The target is Thioredoxin-1 from Inbricusvirus inbricus.

Target sequence: MTREEFDNAVAVGPKLMVRFTASWCGPCKVYGPVFDEVLDKHPEVNTLVIDADSNKELCASLGVRGLPTTMRFENGALYSTKVGSLTAGQLETILAG

Starting antibody Fv, with the heavy chain (HC) and light chain (LC) each numbered sequentially: VH: EVQLQQSGAELVKPGASVKLSCTASGFTITEKFMHWVKQRPEKGLEWIGRIVALSGKTKYDPKFQDKATITADTSSNTAYLQLSSLTSEDTAVYYCAGSEGRAMKYWGQGTTLTVSS VL: DIQMTQSPASLSASVGETVTITCRASGNINVYLAWYQQKQGKSPQLLVYNAFLLADGVPSRFSGSGSGTQYSLKINSLQPEDFGSYYCQHSYSTPWTFGGGTKLEIK

The two are predicted to dock like this:
Amino acid sequence: MTREEFDNAVAVGPKLMVRFTASWCGPCKVYGPVFDEVLDKHPEVNTLVIDADSNKELCASLGVRGLPTTMRFENGALYSTKVGSLTAGQLETILAG
Amino acid sequence: EVQLQQSGAELVKPGASVKLSCTASGFTITEKFMHWVKQRPEKGLEWIGRIVALSGKTKYDPKFQDKATITADTSSNTAYLQLSSLTSEDTAVYYCAGSEGRAMKYWGQGTTLTVSS
Amino acid sequence: DIQMTQSPASLSASVGETVTITCRASGNINVYLAWYQQKQGKSPQLLVYNAFLLADGVPSRFSGSGSGTQYSLKINSLQPEDFGSYYCQHSYSTPWTFGGGTKLEIK
């Protein structure tokens, strides 16, 4: 995914949640389904899953340094970044903020 | 390399039950939602349901809620589809799939089920 | 439940032509639309997700578009390997229903 493609995806709706992951990332393996299950309850919020190994340039341009990373975009602009695994409750808090 | 290997073809009689399997390699099934999809000859794809293997929670299309049971065994890295009270309408190819986000990215090779008297 | 109406059901085209397949959802699906290709005797393969994002390894002659309830898959300059069946699917809510499919055949 190019930075241009990512920026286009960010622009589609008012709210986007992105998670950055990798197959070697132990905590990502548990976090992924938690994230997906929470976001399944919020269909008005767009989601993306980005594999950091396949998207090294994109991750560099976004300042992604640790995994897992969760970003919320609001109206095309980065609203918050959280590094590390998040609980379902923490994800709900991010979505409400 | 990610792979979903499904169990072999089944020939069964009406009224019986069958349990189809889908074993993952290259990932652990607790990492993804695991889905089952039905395809009858000359028919389209029908989503049956999915399991969140990490929690054991399932969702089904109402059309399959009394027909299908989806389970997972994390120790064998395998998802299962059990179909009960088989009729000729259950004759189909059944696919398992693993999703990332909201798209089914990884697909098994399919299992042919034939229900015949 | 959200129903997907896919058209056309079948389509004949020549190599080099451009074709468009459409899906209409019975309710807003917020770009939660995927396109799959299925060649005869094979499993479906993901082509497009989030209505417009190409899956890894998918040629740029494929493009997805749409929003709300109306979505399209466009295939520019058809190649011999593009013939087969195409399905849309929404994932906005369970059930994740498929469109009826489009069989793309060589003219």
């Amino acid at each position: 995914m190019t930075r241009e493609e990512f920026d286009n995806a960010v622009a589609v709706g008012p709210k986007l949640m992105v998670r950055f992951t990798a197959s070697w990332c132990g905590p990502c393996k548990v976090y992924g389904p938690v994230f997906d299950e929470v976001l399944d309850k919020h269909p008005e919020v767009n989601t993306l899953v980005i594999d950091a190994d396949s998207n090294k340039e994109l991750c560099a341009s976004l300042g992604v340094r640790g995994l897992p990373t969760t970003m919320r975009f609001e109206n095309g602009a980065l609203y918050s970044t959280k590094v590390g695994s998040l609980t379902a409750g923490q994800l709900e808090t991010i979505l409400a903020g | 390399e990610v792979q979903l290997q499904q169990s072999g073809a089944e020939l069964v009689k009406p009224g019986a039950s069958v349990k189809l399997s889908c074993t993952a390699s290259g990932f652990t099934i607790t990492e993804k939602f695991m889905h089952w999809v039905k395809q009858r000859p000359e028919k389209g794809l029908e989503w049956i349901g999915r399991i969140v293997a990490l929690s054991g929670k399932t969702k089904y299309d109402p059309k399959f809620q009394d027909k299908a049971t989806i389970t997972a065994d994390t120790s064998s890295n395998t998802a299962y589809l059990q179909l009960s009270s088989l009729t000729s309408e259950d004759t189909a190819v059944y696919y398992c799939a693993g999703s990332e986000g909201r798209a089914m990215k990884y697909w098994g090779q399919g299992t042919t089920l034939t229900v015949s008297s | 439940d959200i129903q997907m109406t896919q058209s056309p059901a079948s389509l004949s085209a020549s190599v080099g032509e451009t074709v468009t397949i459409t899906c209409r959802a019975s309710g807003n699906i917020n770009v939660y639309l995927a396109w799959y290709q299925q060649k005869q005797g094979k499993s479906p393969q993901l082509l497009v997700y989030n209505a417009f994002l190409l899956a890894d390894g998918v040629p740029s002659r494929f493009s997805g578009s749409g929003s709300g309830t109306q979505y399209s898959l466009k295939i520019n300059s058809l190649q011999p390997e593009d013939f087969g069946s195409y399905y849309c699917q929404h994932s906005y809510s369970t059930p994740w229903t498929f469109g009826g499919g489009t069989k793309l055949e060589i003219k």

All structures and binding effects described here are computed predictions, with no experimental measurement behind them.

## Variant 1: HC E31V, V52W, G101A and LC Y92N

The modeling suggests that HC E31V, V52W and G101A with LC Y92N greatly loosen binding versus the starting design, which is the initial baseline. In that design, HC Glu31 rests against target Lys29, and HC Val52 grazes target Pro33 and Glu37. The HC Gly101 backbone hydrogen-bonds to target Asp36, and LC Tyr92 lies against target Pro43.

The variant cannot be placed reliably on the target, so its contacts are unknown. Tryptophan may be too bulky for HC position 52, but no single substitution can be blamed. None is kept.

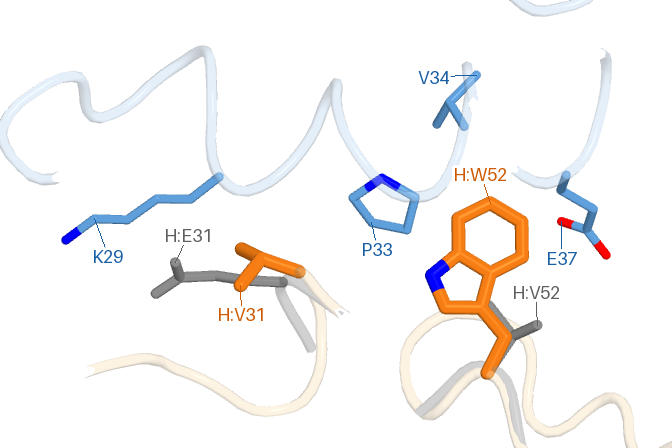
HC V52W and E31V laid onto the starting pose near target Lys29, Pro33, Val34 and Glu37, with old side chains gray, new ones orange and target residues blue. Each close-up shows one of several predicted models, with close polar atoms joined by dashes; only those that persist from model to model count as bonds in the text.

## Variant 2: HC F33N

Against the target, the HC F33N form is predicted to perform far worse than the baseline. HC Phe33, in CDR-H1, covers Pro33, Asp36 and Glu37 on a target helix, whereas asparagine finds no lasting partner. A small polar amide probably cannot replace the broad surface that the ring buries. Phenylalanine stays.

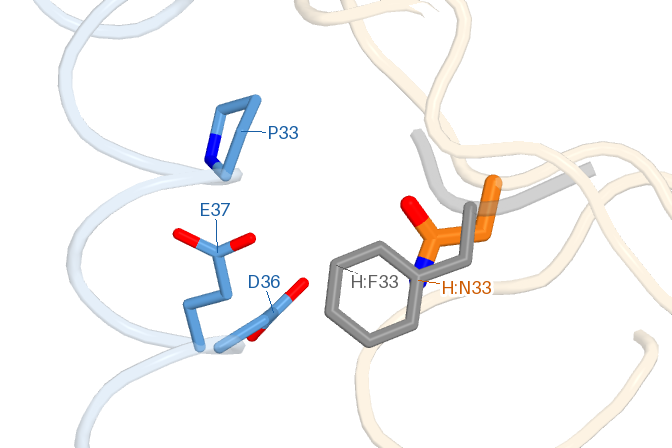
HC F33N beside target Pro33, Asp36 and Glu37.

## Variant 3: HC T30F

Against the baseline, HC T30F likely ties on predicted binding. HC Thr30, in CDR-H1, only brushes target Lys29 and Pro33, while phenylalanine settles against that lysine. Contact with a flexible, probably exposed side chain may be worth little, and the substitution is dropped.

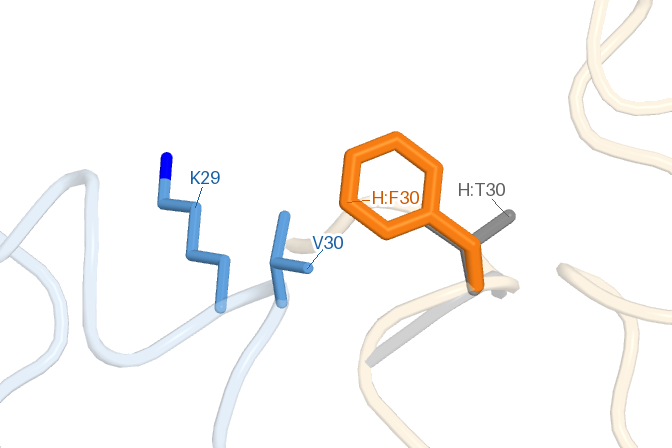
HC T30F beside target Lys29 and Val30.

## Variant 4: HC K57D, E100Q and LC V31G, T94V

With HC K57D and E100Q plus LC V31G and T94V, computed binding roughly parallels the baseline. In CDR-H2, the salt bridge from HC Lys57 to target Glu37 gives way to neighboring negative charges. LC Gly31 loses the valine's contact with target Val12, and HC Gly101 loses its backbone bond to target Asp36.

In exchange, HC Gln100 sits closer against target Val49 than glutamate does, and HC Ser55 gains a hydrogen bond to target Glu37. LC position 94 has no consistent partner in either form. Gains and losses may cancel, and the baseline is unchanged.

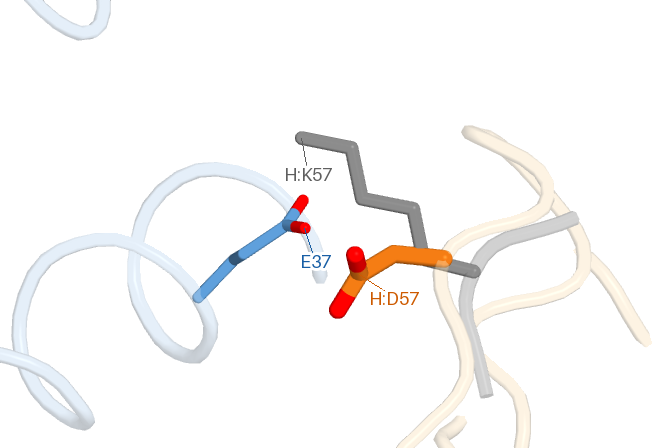
HC K57D beside target Glu37.

## Variant 5: HC S55N

With HC S55N, predicted binding goes up. HC Ser55, in CDR-H2, hardly reaches Glu37 on the target helix, but asparagine hydrogen-bonds to it. The longer side chain probably puts a donor within easier reach of the carboxylate. Elsewhere, HC Glu100 closes on target Val49, and LC Phe52 leaves target Asn8. S55N enters the baseline.

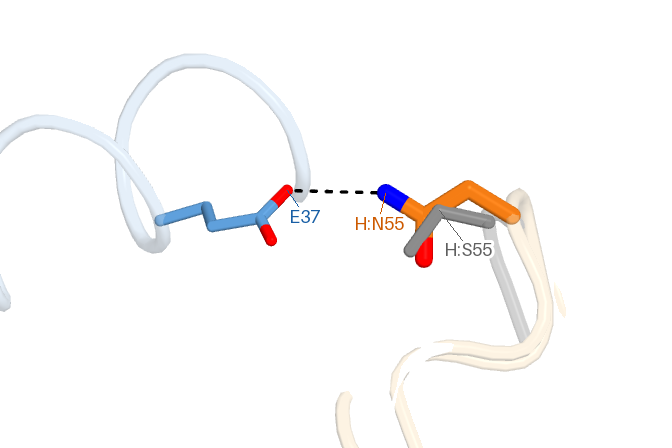
HC S55N beside target Glu37.

## Variant 6: HC N55T

The modeled complex suggests that HC N55T loosens binding versus the new baseline. The hydrogen bond to target Glu37 fades to a glancing contact. Threonine, like serine, holds its hydroxyl near the backbone, which supports the idea that this position needs reach as well as polarity. HC Asn55 stays.

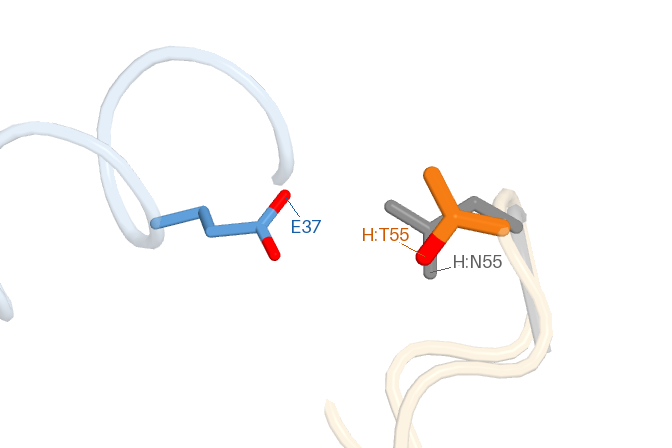
HC N55T beside target Glu37.

## Variant 7: LC V31I

The LC V31I form is expected to perform better than the baseline. Valine at this CDR-L1 position contacts Val12 on a target helix, while the larger isoleucine leans on Asn46 in a target strand. Neighboring LC Tyr32 trades its contacts with target Asn46 for a hydrogen bond to target Thr47. HC Arg102 gains a bond to the backbone of target Asp40, and HC Arg50 loses its salt bridge to that aspartate.

The benefit may come from this wider resettling as much as from the added carbon. V31I is carried forward.

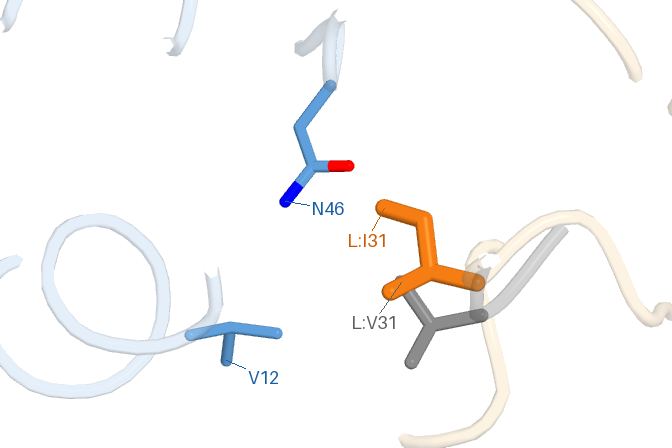
LC V31I with target Val12 and Asn46.

## Variant 8: LC Y92R

Against the baseline, LC Y92R likely loses on modeled binding. Both side chains at this CDR-L3 position contact Pro43 in a target loop, but an aromatic face probably suits the proline ring better. HC Arg102 also loses contact with that proline and a bond to the target Asp40 backbone, and LC Tyr32 loses a bond to target Thr47.

HC Arg50 regains its bridge to target Asp40 and LC Ile31 reaches target Val12, apparently without making up the difference. Tyrosine stays.

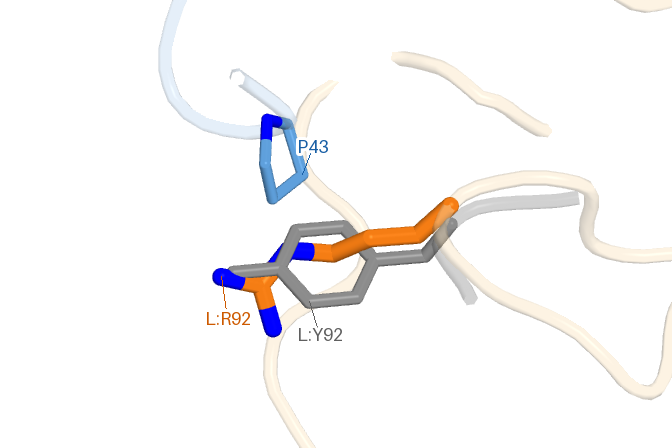
LC Y92R beside target Pro43.

## Variant 9: HC L54D

The HC L54D variant's predicted binding falls far short of the baseline. HC Leu54, in CDR-H2, lies against target Pro33, and aspartate holds no stable contact there. The surrounding target patch of Val30, Pro33 and Val34 is nonpolar, so a carboxylate would probably have to shed water with nothing to bond to. The bridge from HC Arg50 to target Asp40 reappears here too. Leucine stays.

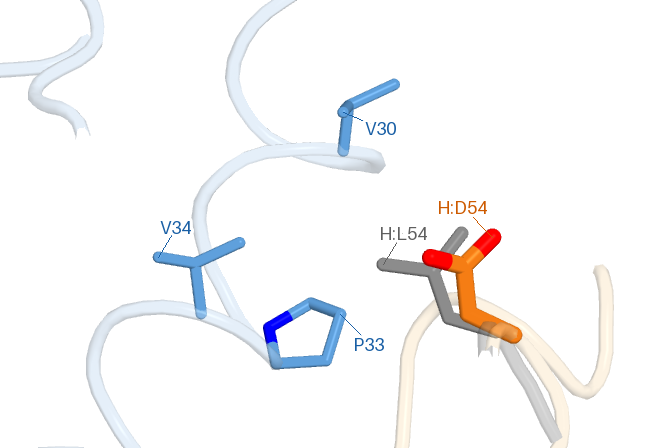
HC L54D with target Val30, Pro33 and Val34.

## Variant 10: LC I31K

With LC I31K, computed binding goes down. Lysine contacts target Val12 instead of Asn46, and the neighborhood partly reverts to its arrangement with valine. LC Tyr32 returns to target Asn46 and drops a bond to target Thr47, while HC Arg50 again bridges to target Asp40. LC Asn30 gains a bond to the target Glu44 backbone, and HC Arg102 leaves target Pro43.

Isoleucine's branched, nonpolar shape may support the more favorable arrangement, and it stays.

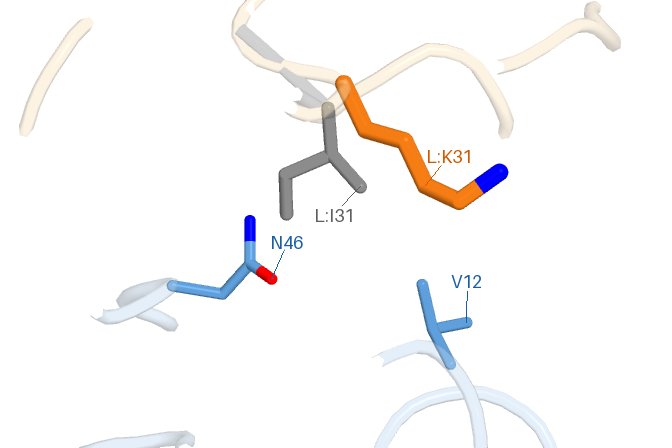
LC I31K with target Val12 and Asn46.

## Variant 11: HC G101N

The modeled complex suggests that HC G101N tightens binding versus the baseline. Glycine at this CDR-H3 position offers only a backbone bond to target Asp36. Asparagine instead rests against target Val49 and hydrogen-bonds to its backbone, plausibly because an amide pairs well with free backbone groups on a strand.

HC Val52 also closes on target Glu37. The gain comes despite HC Lys57 losing its bridge to that glutamate and HC Arg102 losing contacts with target Asp40 and Pro43. G101N joins the baseline.

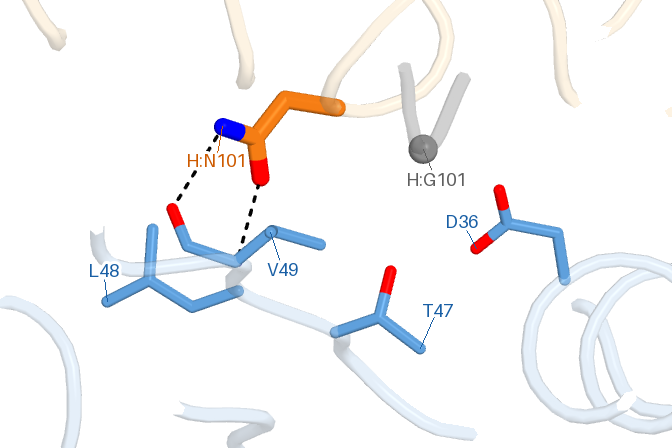
HC G101N with target Asp36, Thr47, Leu48 and Val49.

## Variant 12: HC K32L, A53P, K57S and LC Y32W

The form combining HC K32L, A53P and K57S with LC Y32W is predicted to perform better than the baseline. LC Tyr32 contacts target Pro43 and hydrogen-bonds to target Val45 and Thr47. Tryptophan spreads its larger ring over target Pro43, Asn46 and Thr47 and bonds to the proline's backbone.

The HC substitutions make little direct contact: Leu32 newly skims target Pro33, Ser57 grazes target Glu37 as lysine does, and position 53 remains unengaged. Elsewhere, HC Glu100 gains a salt bridge to target Arg19 and contact with target Val49. HC Asn101 swaps its bond to target Val49 for one to target Thr47, and HC Val52 eases off target Glu37.

The tryptophan is a plausible contributor, and the new proline may stiffen CDR-H2, but neither is tested alone. All four substitutions are carried forward.

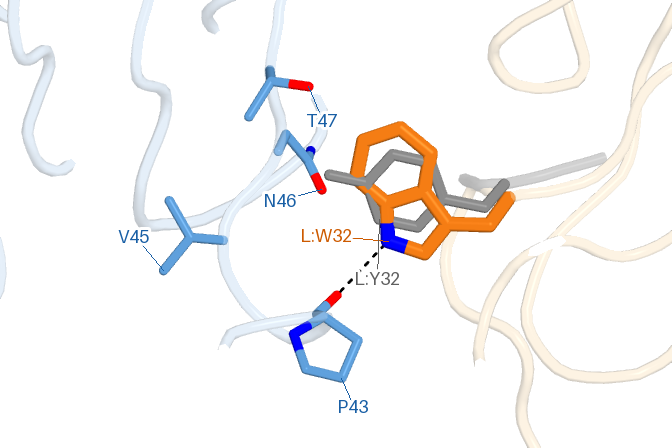
LC Y32W with target Pro43, Val45, Asn46 and Thr47.

## Variant 13: HC V52L

Against the baseline, HC V52L likely ties on predicted binding. Valine at this CDR-H2 position skims target Pro33 and Glu37, while leucine makes fuller contact with the glutamate. However, HC Phe33 slips off target Pro33, HC Glu100 loses its bridge to target Arg19, and HC Arg50 replaces HC Arg102 as the salt-bridge partner of target Asp40. The added bulk seems only to redistribute contacts, and valine stays.

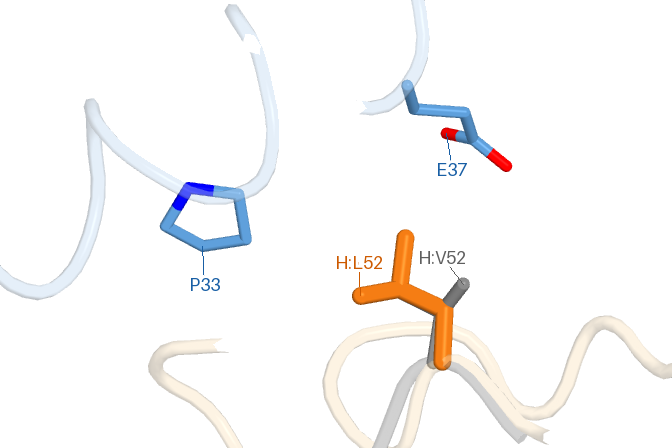
HC V52L with target Pro33 and Glu37.

## Variant 14: HC E100T, R102I and LC N30Q, I31K

With HC E100T and R102I plus LC N30Q and I31K, computed binding underperforms the baseline by a wide margin. In the baseline, HC Glu100 pairs with target Arg19, while HC Arg102 bridges to target Asp40 and bonds to the backbone of target Leu39 and Asp40. LC Asn30 bonds to target Pro43 and Asn46, and LC Ile31 leans on the latter.

No dependable model of the variant complex emerges. Losing several polar anchors at once is a plausible cause, and I31K is already unfavorable alone, but the shares cannot be separated. None is kept.

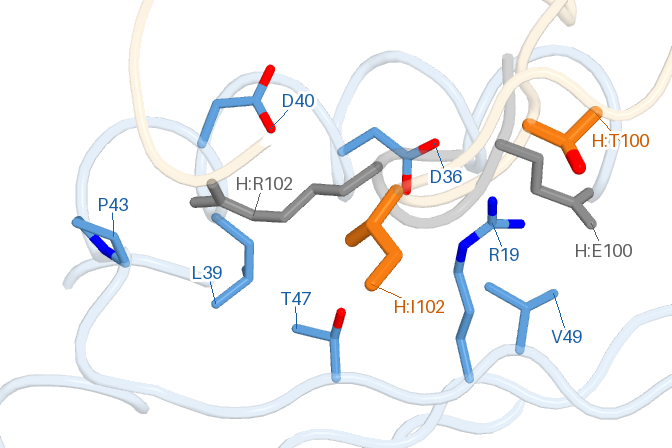
HC R102I and E100T laid onto the baseline pose near target Arg19, Leu39, Asp40, Pro43 and Val49.

## Variant 15: HC L54I

With HC L54I, predicted binding stays about level. Isoleucine keeps leucine's contact with target Pro33 and adds target Val30. HC Val52 closes on target Glu37, while HC Glu100 loses its bridge to target Arg19. Together with L54D, this suggests that nonpolar character matters more here than branching. Leucine stays.

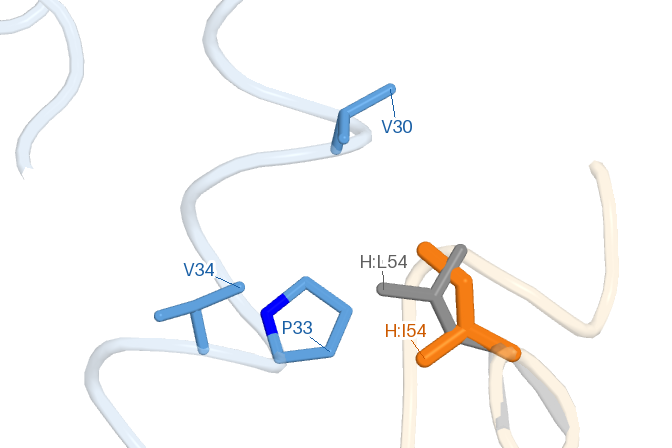
HC L54I with target Val30, Pro33 and Val34.

## Final design

The best design is variant 12, which is predicted to bind far better than the start. It carries HC K32L, A53P, S55N, K57S and G101N, with LC V31I and Y32W.

Final sequence: VH: EVQLQQSGAELVKPGASVKLSCTASGFTITELFMHWVKQRPEKGLEWIGRIVPLNGSTKYDPKFQDKATITADTSSNTAYLQLSSLTSEDTAVYYCAGSENRAMKYWGQGTTLTVSS VL: DIQMTQSPASLSASVGETVTITCRASGNINIWLAWYQQKQGKSPQLLVYNAFLLADGVPSRFSGSGSGTQYSLKINSLQPEDFGSYYCQHSYSTPWTFGGGTKLEIK

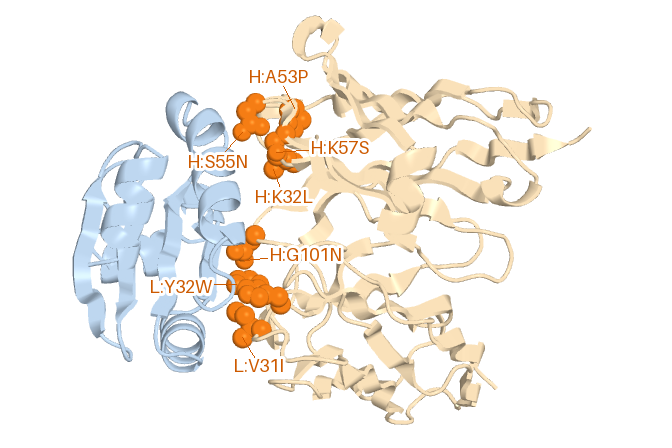
The final complex, with the target pale blue, the binder pale orange and side chains that differ from the start as orange spheres.

## What this target wants from a binder

Along the target helix from Lys29 to Asp40, the predictions favor an aromatic ring at HC 33 and leucine or isoleucine at HC 54, both against target Pro33. They also favor asparagine at HC 55, with the reach to bond to target Glu37.

Along the target loop and strand from Pro43 to Val49, they favor asparagine at HC 101, isoleucine at LC 31 and tyrosine at LC 92. The broad ring of LC Trp32, the amide of LC Asn30 and the charges of HC Glu100 and Arg102 also support the modeled interface, although these positions are varied only in groups.

The predictions argue against small polar or acidic replacements for HC Phe33 and Leu54, short hydroxyl side chains at HC 55, and positive charges at LC 31 or 92. They give little reason to chase an individual salt bridge: the one from HC Arg50 to target Asp40 returns in several weaker variants, and the one from HC Glu100 to target Arg19 disappears in variants that tie. Overall, they favor keeping the target's Pro33 and Pro43 covered with nonpolar surface and adding well-placed amides nearby.